Substitutions in a minibinder against a DsrE family protein

The starting design was a 69-residue minibinder modelled against a DsrE family protein from a Chloroflexota bacterium. Its N-terminal strand paired with the target's C-terminal strand, while its first and third helices lay against a helical face of the target. All structures and binding changes here come from computational prediction, and none was measured.

Target sequence: MSPPRVAPPAIVVLRRGPASERGWLGLRIALALGIGGGEVTVWLCGEGAGWALPLDARAWLGGDPGRDLDGLVDDVGAAVLVDRESLEAIGAGAAALRRGVVAAGPDEYARGLSRAAQVLAV

Starting binder: MILDFDGSKEDFKQLFEILLEYFEDNYEDNPPDFEELRKIFDFEFEDVDDDSEIMKFIEKIIEELMEFS

Modelled complex:
């Protein structure tokens, strides 16, 4: 019925973590791209690996970043991947991951980059 | 396209254009006036001169775009 809508694939690389306003903005950008019809991958690395863990501060900056992560997984169907080395560097194990977040390595990252029409590092 | 977003005003402008591209493809029946949104962005962004205000301005634009999805 509706014509197919295939927005360009995008990967959003989040290097900034939950302590950063810009890290949260990165999540919102990824959510917006998915609402806009994009096939979205979120790659959490560096301090951004902190987004892969349960968040303690809900009203941070007047919002709830946990809801944005839930929206990425549940509403948009985004692939949310955390760099395994970055996760280890912040002292976390795979058992601590939020629902919907998957630990992944450099091969998954390289494939995401090679498929993406848009690469946004935040 | 590749954008390494470091928070400069030029990076925010490029980010805004990427977001509009995705939303223009999504709003077939009752699109917002994307040219008017661009004018608002250019005017408001010219007045914003610190990082916290830039982040709030971009967040407001994203929220308005999401309201049309």
């Amino acid at each position: 019925m509706s014509p197919p809508r295939v927005a360009p694939p995008a990967i959003v690389v989040l290097r900034r973590g939950p302590a950063s306003e810009r890290g949260w903005l990165g999540l919102r950008i990824a959510l917006a791209l998915g609402i806009g019809g994009g096939e979205v991958t979120v790659w959490l690395c560096g301090e951004g690996a902190g987004w892969a863990l349960p968040l303690d501060a809900r009203a941070w900056l007047g919002g709830d970043p946990g809801r944005d992560l839930d929206g990425l997984v549940d509403d948009v169907g985004a692939a949310v991947l955390v760099d395994r080395e970055s996760l280890e560097a912040i002292g976390a194990g795979a058992a601590a991951l939020r629902r919907g977040v998957v630990a992944a390595g450099p091969d998954e990252y390289a494939r995401g980059l090679s498929r993406a029409a848009q690469v946004l590092a935040v | 396209m590749i954008l390494d977003f470091d928070g400069s005003k030029e990076d925010f402008k490029q980010l805004f254009e990427i977001l509009l591209e995705y939303f223009e493809d999504n709003y077939e029946d009752n699109p917002p006036d994307f040219e008017e949104l661009r004018k608002i962005f250019d005017f408001e962004f010219e007045d914003v001169d610190d990082d916290s205000e830039i982040m709030k301005f971009i967040e407001k634009i994203i929220e308005e775009l999401m309201e049309f999805s």

Binder residues Met1, Leu3 and Phe5 made backbone hydrogen bonds to target Ala117, Val119 and Ala121. The first helix set Leu15, Leu19, Tyr22 and Phe23 against the target surface around Ile29, Leu33 and Gly36. Acidic binder side chains paired with target Arg5, Arg15, Arg22 and Arg28. Each variant was built on the working design, meaning the best so far, and compared with it.

In the presence of S69T, predicted binding appeared unaffected. The binder's terminal serine had rested on target Ile35, and threonine only grazed it, which suggests that this contact contributed little. Ser69 stayed.

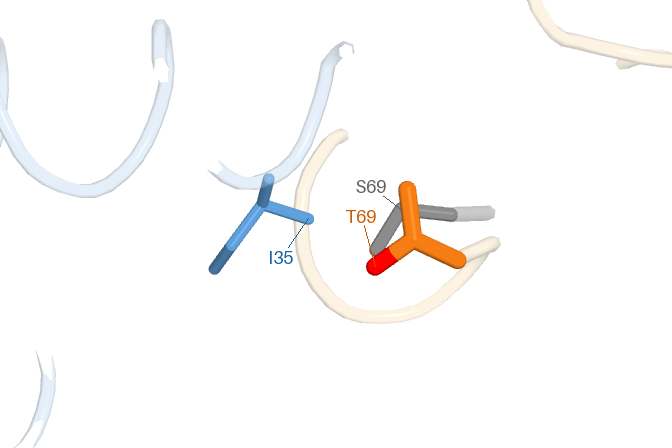
S69T beside target Ile35, with the old side chain in gray, the new one in orange and target residues in blue. These views use one predicted model apiece and draw its polar contacts as dashes; the description keeps to bonds found in a majority of the models.

D6N+F12K+E59Q left the design a far weaker predicted binder, with no reliable pose. Binder Asp6 had made a backbone hydrogen bond to target Arg22, Phe12 had brushed target Leu25, and Glu59 had formed a salt bridge with target Arg28. Removing two acids and adding a lysine may have suited this arginine-rich surface poorly, although the three effects could not be separated. None was kept.

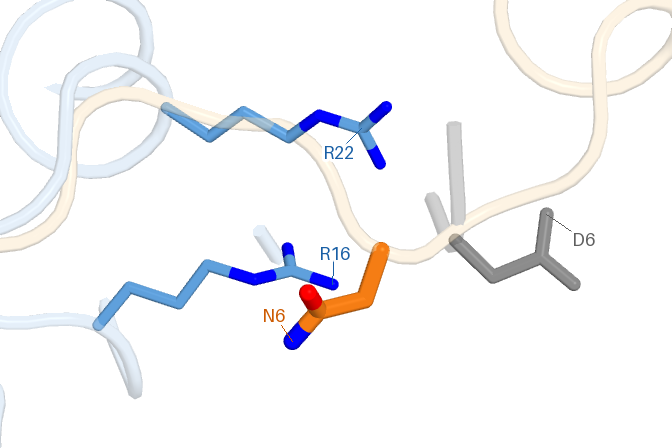
D6N near target Arg16 and Arg22, with the variant laid onto the earlier pose.

M55R came out ahead in predicted affinity and became the working design. In the binder's third helix, methionine had packed against target Glu21, Arg22 and Leu25. Arginine formed a salt bridge with Glu21, lay along Trp24, Leu25 and Arg28, and made a backbone hydrogen bond to Arg28. Its long stem and charged tip probably suited this mixed polar and nonpolar patch well enough to offset the nearby positive charge of Arg28.

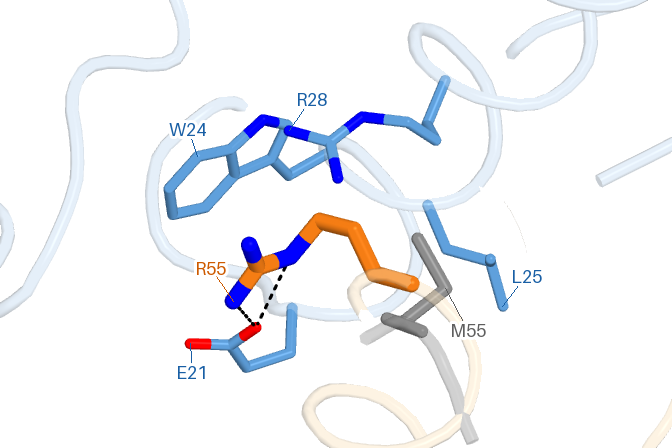
M55R among target Glu21, Trp24, Leu25 and Arg28, with the old binder laid onto the new pose.

The D4M+I18K variant, set against the working design, was predicted to bind far more weakly and could not be placed with confidence. Binder Asp4 had paired with target Arg15, and Ile18 had packed against target Gln118. Methionine cannot form that salt bridge, and lysine put a charge at a packing position, so either could have been responsible. Both were dropped.

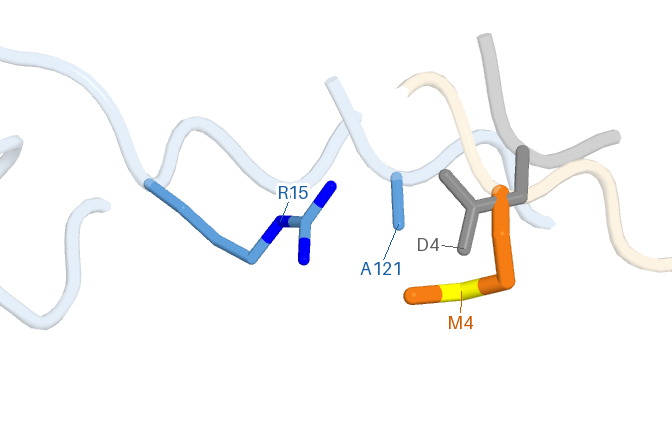
D4M beside target Arg15 and Ala121.

For the I2Y+E59M variant, the computed strength of binding shrank. Tyrosine in the binder's strand rested on target Val119 just as isoleucine had. Met59 gave up the salt bridge to target Arg28 and packed against Trp24, Leu25 and Arg28 instead. Binder Asp51 also lost its packing on target Glu21, Arg22 and Leu25, which may have contributed. The pair was not carried forward.

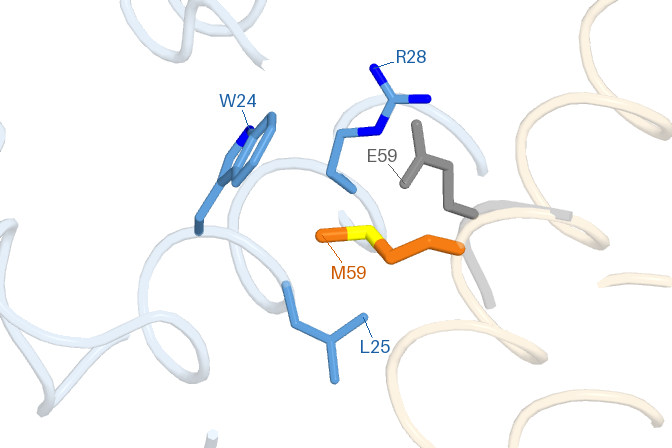
E59M against target Trp24, Leu25 and Arg28, with the old binder laid onto the new pose.

With I18W+N26D+R55I, predicted binding appeared diminished, and the working design stood. Binder Trp18 reached target Leu33 and Leu120 and hydrogen bonded to Gln118, but Asp26 lost the hydrogen bond that asparagine had made to target Arg5. Ile55 kept some packing without arginine's salt bridge, and binder Leu19 came away from target Ala32 and Leu33. These losses plausibly outweighed the added tryptophan contacts.

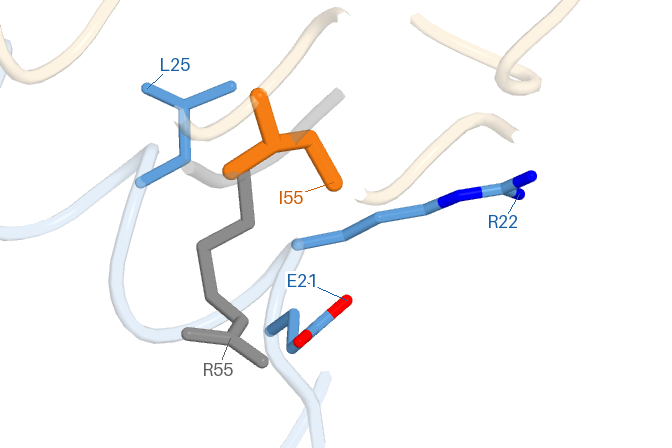
R55I near target Glu21, Arg22 and Leu25, with the old binder laid onto the new pose.

D25L+D51E+E59M made for a stronger predicted binder, and all three were kept. At binder position 25, leucine traded a salt bridge with target Arg5 for packing on Pro4 and Ala7 near the target's N-terminus. Binder Glu51 preserved the salt bridge to target Arg22, and Met59 again covered target Trp24, Leu25 and Arg28. E59M had now appeared in both a loss and a gain, so its own effect was unresolved, but the acids at binder positions 25 and 59 were evidently replaceable in this combination.

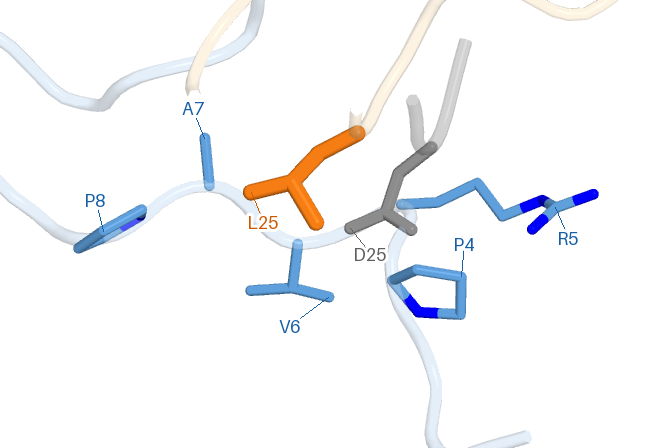
D25L alongside the target segment from Pro4 to Pro8.

I18A+F23M sent predicted affinity sharply down, with no dependable pose, and was discarded. In the binder's first helix, Ile18 had contacted target Gln118, while Phe23 had covered target Ala32, Ile35 and Gly36. Alanine has little reach, and methionine lacks a flat ring to lay over such small residues, so both may have weakened the helix's seating.

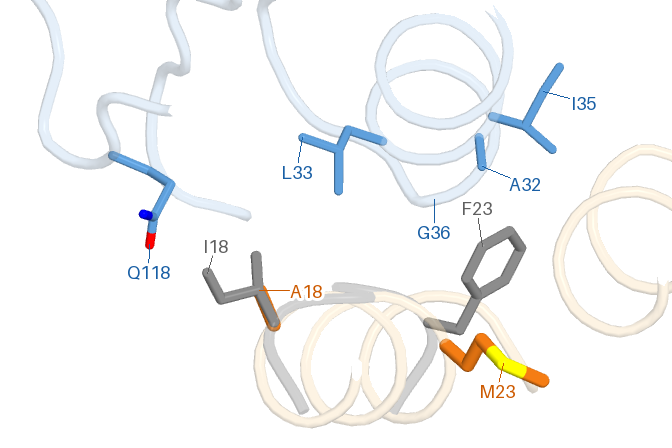
F23M and I18A near target Ala32, Leu33, Ile35, Gly36 and Gln118, with the variant laid onto the earlier pose.

The M1L+L3I+N26Y variant was a weaker modelled binder than the working design and was set aside. Binder Leu1 and Ile3 preserved the strand pairing, but position 1 lost its contacts with target Gln118. Tyr26 packed on target Gly36 and Gly37, giving up asparagine's hydrogen bond to the Gly36 backbone and its contact with Arg5. The lost polar contacts offered one possible explanation.

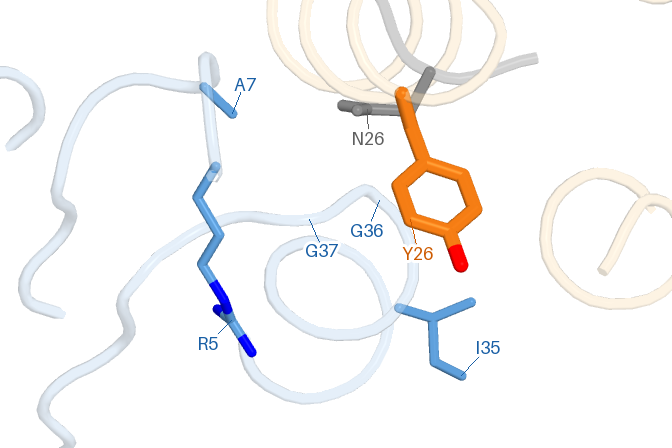
N26Y near target Arg5, Ile35, Gly36 and Gly37.

For M1S+M66F, the predicted strength of binding grew, and this became the working design. Binder Ser1 kept the backbone bonds and added a hydrogen bond to target Gln118, where methionine had packed. In the third helix, Phe66 covered target Ala32 as well as Leu31 and Ile35. A small polar residue beside glutamine and a ring on a hydrophobic patch both made chemical sense, though neither was tested alone.

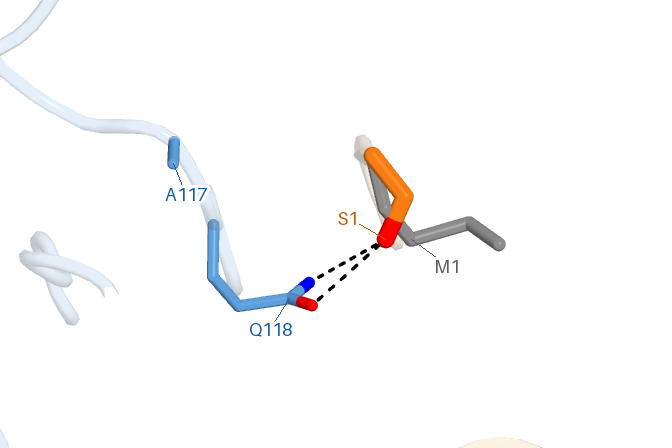
M1S beside target Ala117 and Gln118.

In the presence of G7E+Y22S, predicted binding appeared greatly diminished. Binder Tyr22 had spanned target Ala7, Pro8, Ala10, Leu33, Gly38 and Gln118 and hydrogen bonded to the Pro8 backbone. Serine made only glancing contact with that site. Glu7 gained packing on target Arg22, but binder Glu51 lost its salt bridge to that residue. The emptied tyrosine site seemed the likelier cause, and neither substitution was kept.

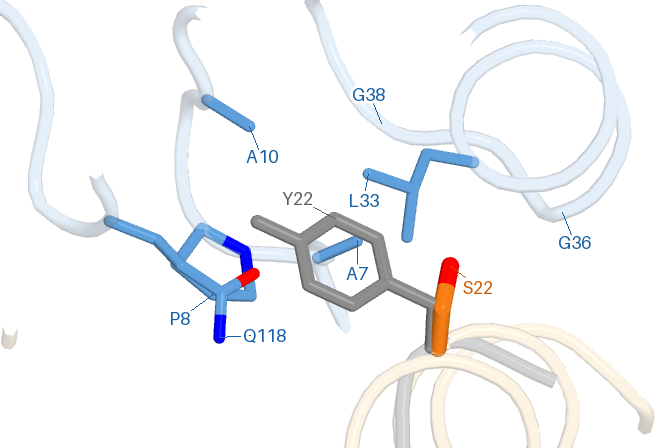
Y22S among target Ala7, Pro8, Ala10, Leu33, Gly36, Gly38 and Gln118.

F12Y+E21S+P31A left the design a stronger predicted binder and was carried forward. Binder Tyr12 packed on target Leu25 as phenylalanine had, and binder positions 21 and 31 made no lasting target contact before or after. These contacts did not explain the gain. Binder Arg55 also lost its salt bridge to target Glu21, suggesting that this pairing was not essential.

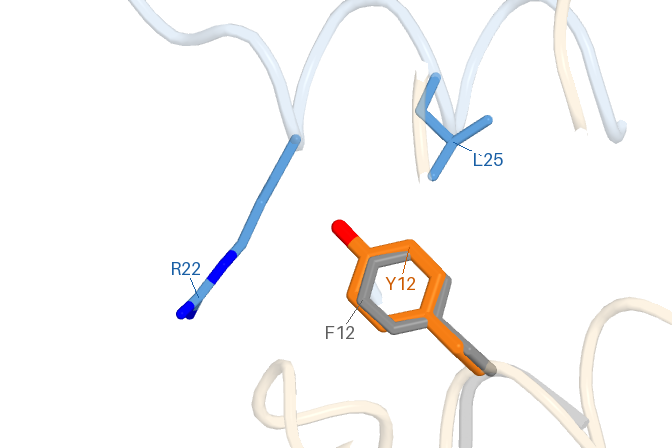
F12Y near target Arg22 and Leu25.

With F43E, predicted affinity stayed about level. This position in the binder's second helix had no persistent contact with the target as either residue, consistent with the lack of effect. Phe43 was retained.

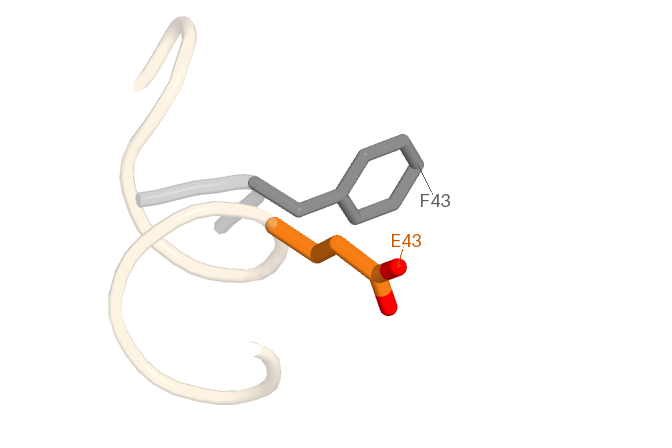
F43E, with no target residue close enough to be drawn.

The F5Y+E28D variant, compared with the working design, was a far weaker predicted binder and was dropped. Binder Tyr5 kept the backbone pairing with target Ala121 and hydrogen bonded to the Arg22 backbone, but lost packing on target Leu25 and a backbone bond to Arg15. Binder Asp28, shorter than glutamate, no longer paired with target Arg5. The added hydroxyl may have shifted a closely fitted ring, though the lost salt bridge could also have mattered.

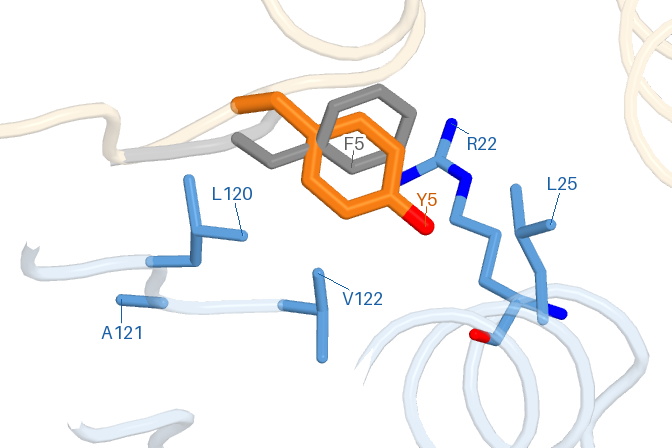
F5Y among target Arg22, Leu25, Leu120, Ala121 and Val122.

For D33E+F34L, the computed strength of binding grew, giving a new working design. Neither position, both in the binder's second helix, had steady contact with the target before or after. Binder Leu19 moved from target Ile29 onto Ala32 and Leu33, and binder Tyr22 gained contact with target Gly36. Any benefit was presumably indirect, perhaps through the seating of the first helix.

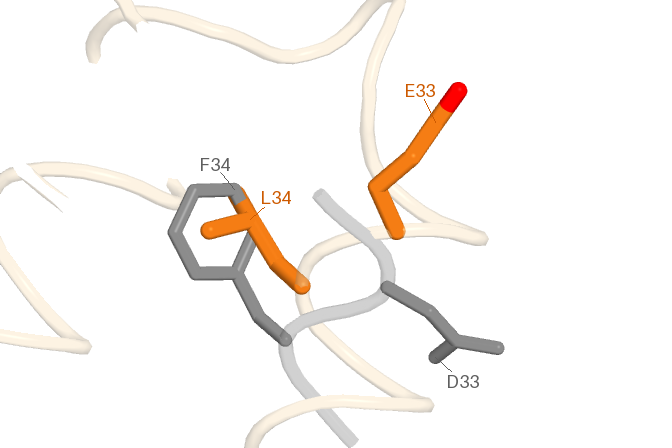
D33E and F34L, with the old binder laid onto the new pose and no target residue close enough to be drawn.

With I2Y alone, predicted binding appeared unaffected, and Ile2 stayed. Either binder side chain packed on target Val119, so the larger ring seemed to add nothing. Its neutrality in this background also cautioned against blaming it alone for the earlier I2Y+E59M result.

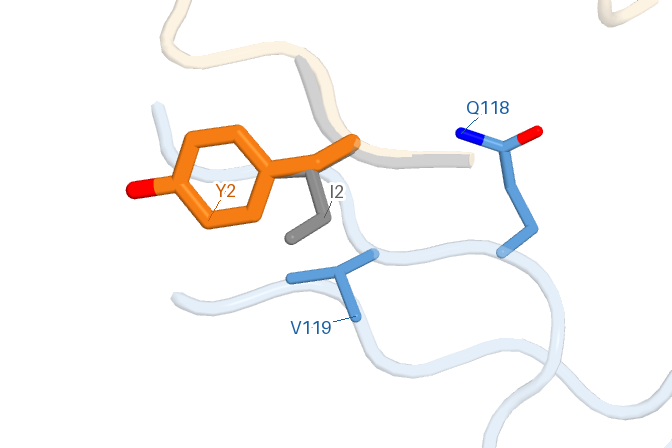
I2Y beside target Gln118 and Val119.

Y22K+F23M left the design a far weaker predicted binder and was not kept. Binder Lys22 still hydrogen bonded to the target's Pro8 backbone and touched Leu33, but lost the rest of tyrosine's packing. Met23 only skimmed target Ala32 and Gly36. Keeping the hydrogen bond was therefore not enough, which pointed to the packing of one or both aromatic rings.

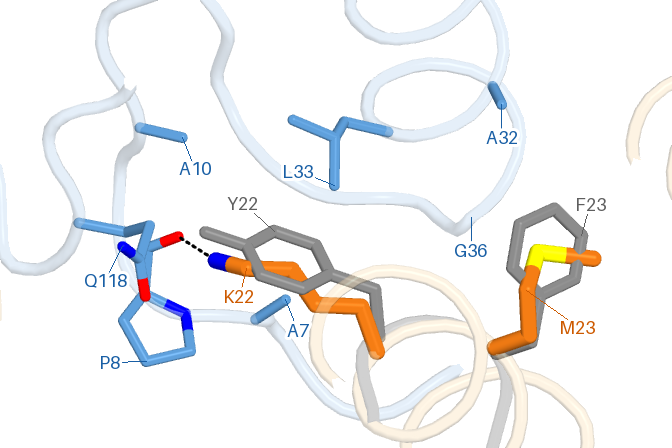
Y22K and F23M near target Pro8, Ala10, Ala32, Leu33, Gly36 and Gln118.

The best design overall was the one reached with D33E+F34L. It carried M1S+F12Y+E21S+D25L+P31A+D33E+F34L+D51E+M55R+E59M+M66F, had a confidently modelled interface, and was predicted to bind far better than the starting design.

Final binder: SILDFDGSKEDYKQLFEILLSYFELNYEDNAPELEELRKIFDFEFEDVDDESEIRKFIMKIIEELFEFS

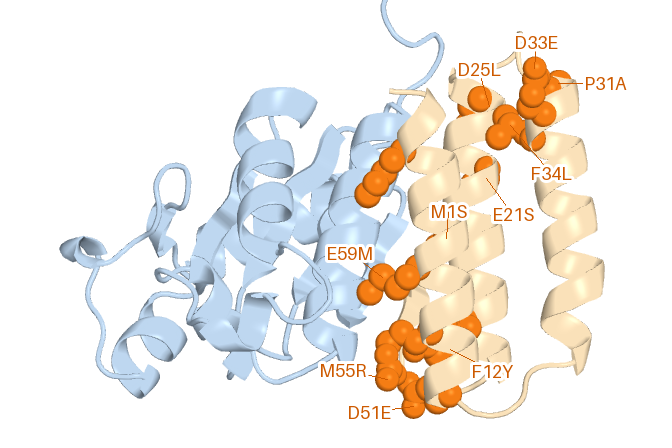
The final complex, with the target in pale blue, the binder in pale orange and side chains that differ from the start as orange spheres.

For this target, the predictions favored a binder strand paired with target Ala117 to Ala121, with a small polar residue at binder position 1, leucine at 3 and phenylalanine at 5. In the binder's first helix, they favored Tyr22 and Phe23 over the target surface around Pro8, Leu33 and Gly36, supported by aliphatic residues at 15, 18, 19 and 25 and by Asn26. In the third helix, they favored Arg55 and Met59 near target Leu25, and Phe66 on target Leu31, Ala32 and Ile35. Acids remained at binder positions 4, 51 and 63, facing target Arg15, Arg22 and Arg28.

The predictions disfavored variants that replaced the binder's rings at 22 or 23, put alanine or lysine at 18, combined Tyr5 with a shortened acid at 28, or removed acids while adding lysine. Those were all combined changes, so they are warnings about groups of substitutions. M55R was the only predicted improvement traced to a single substitution.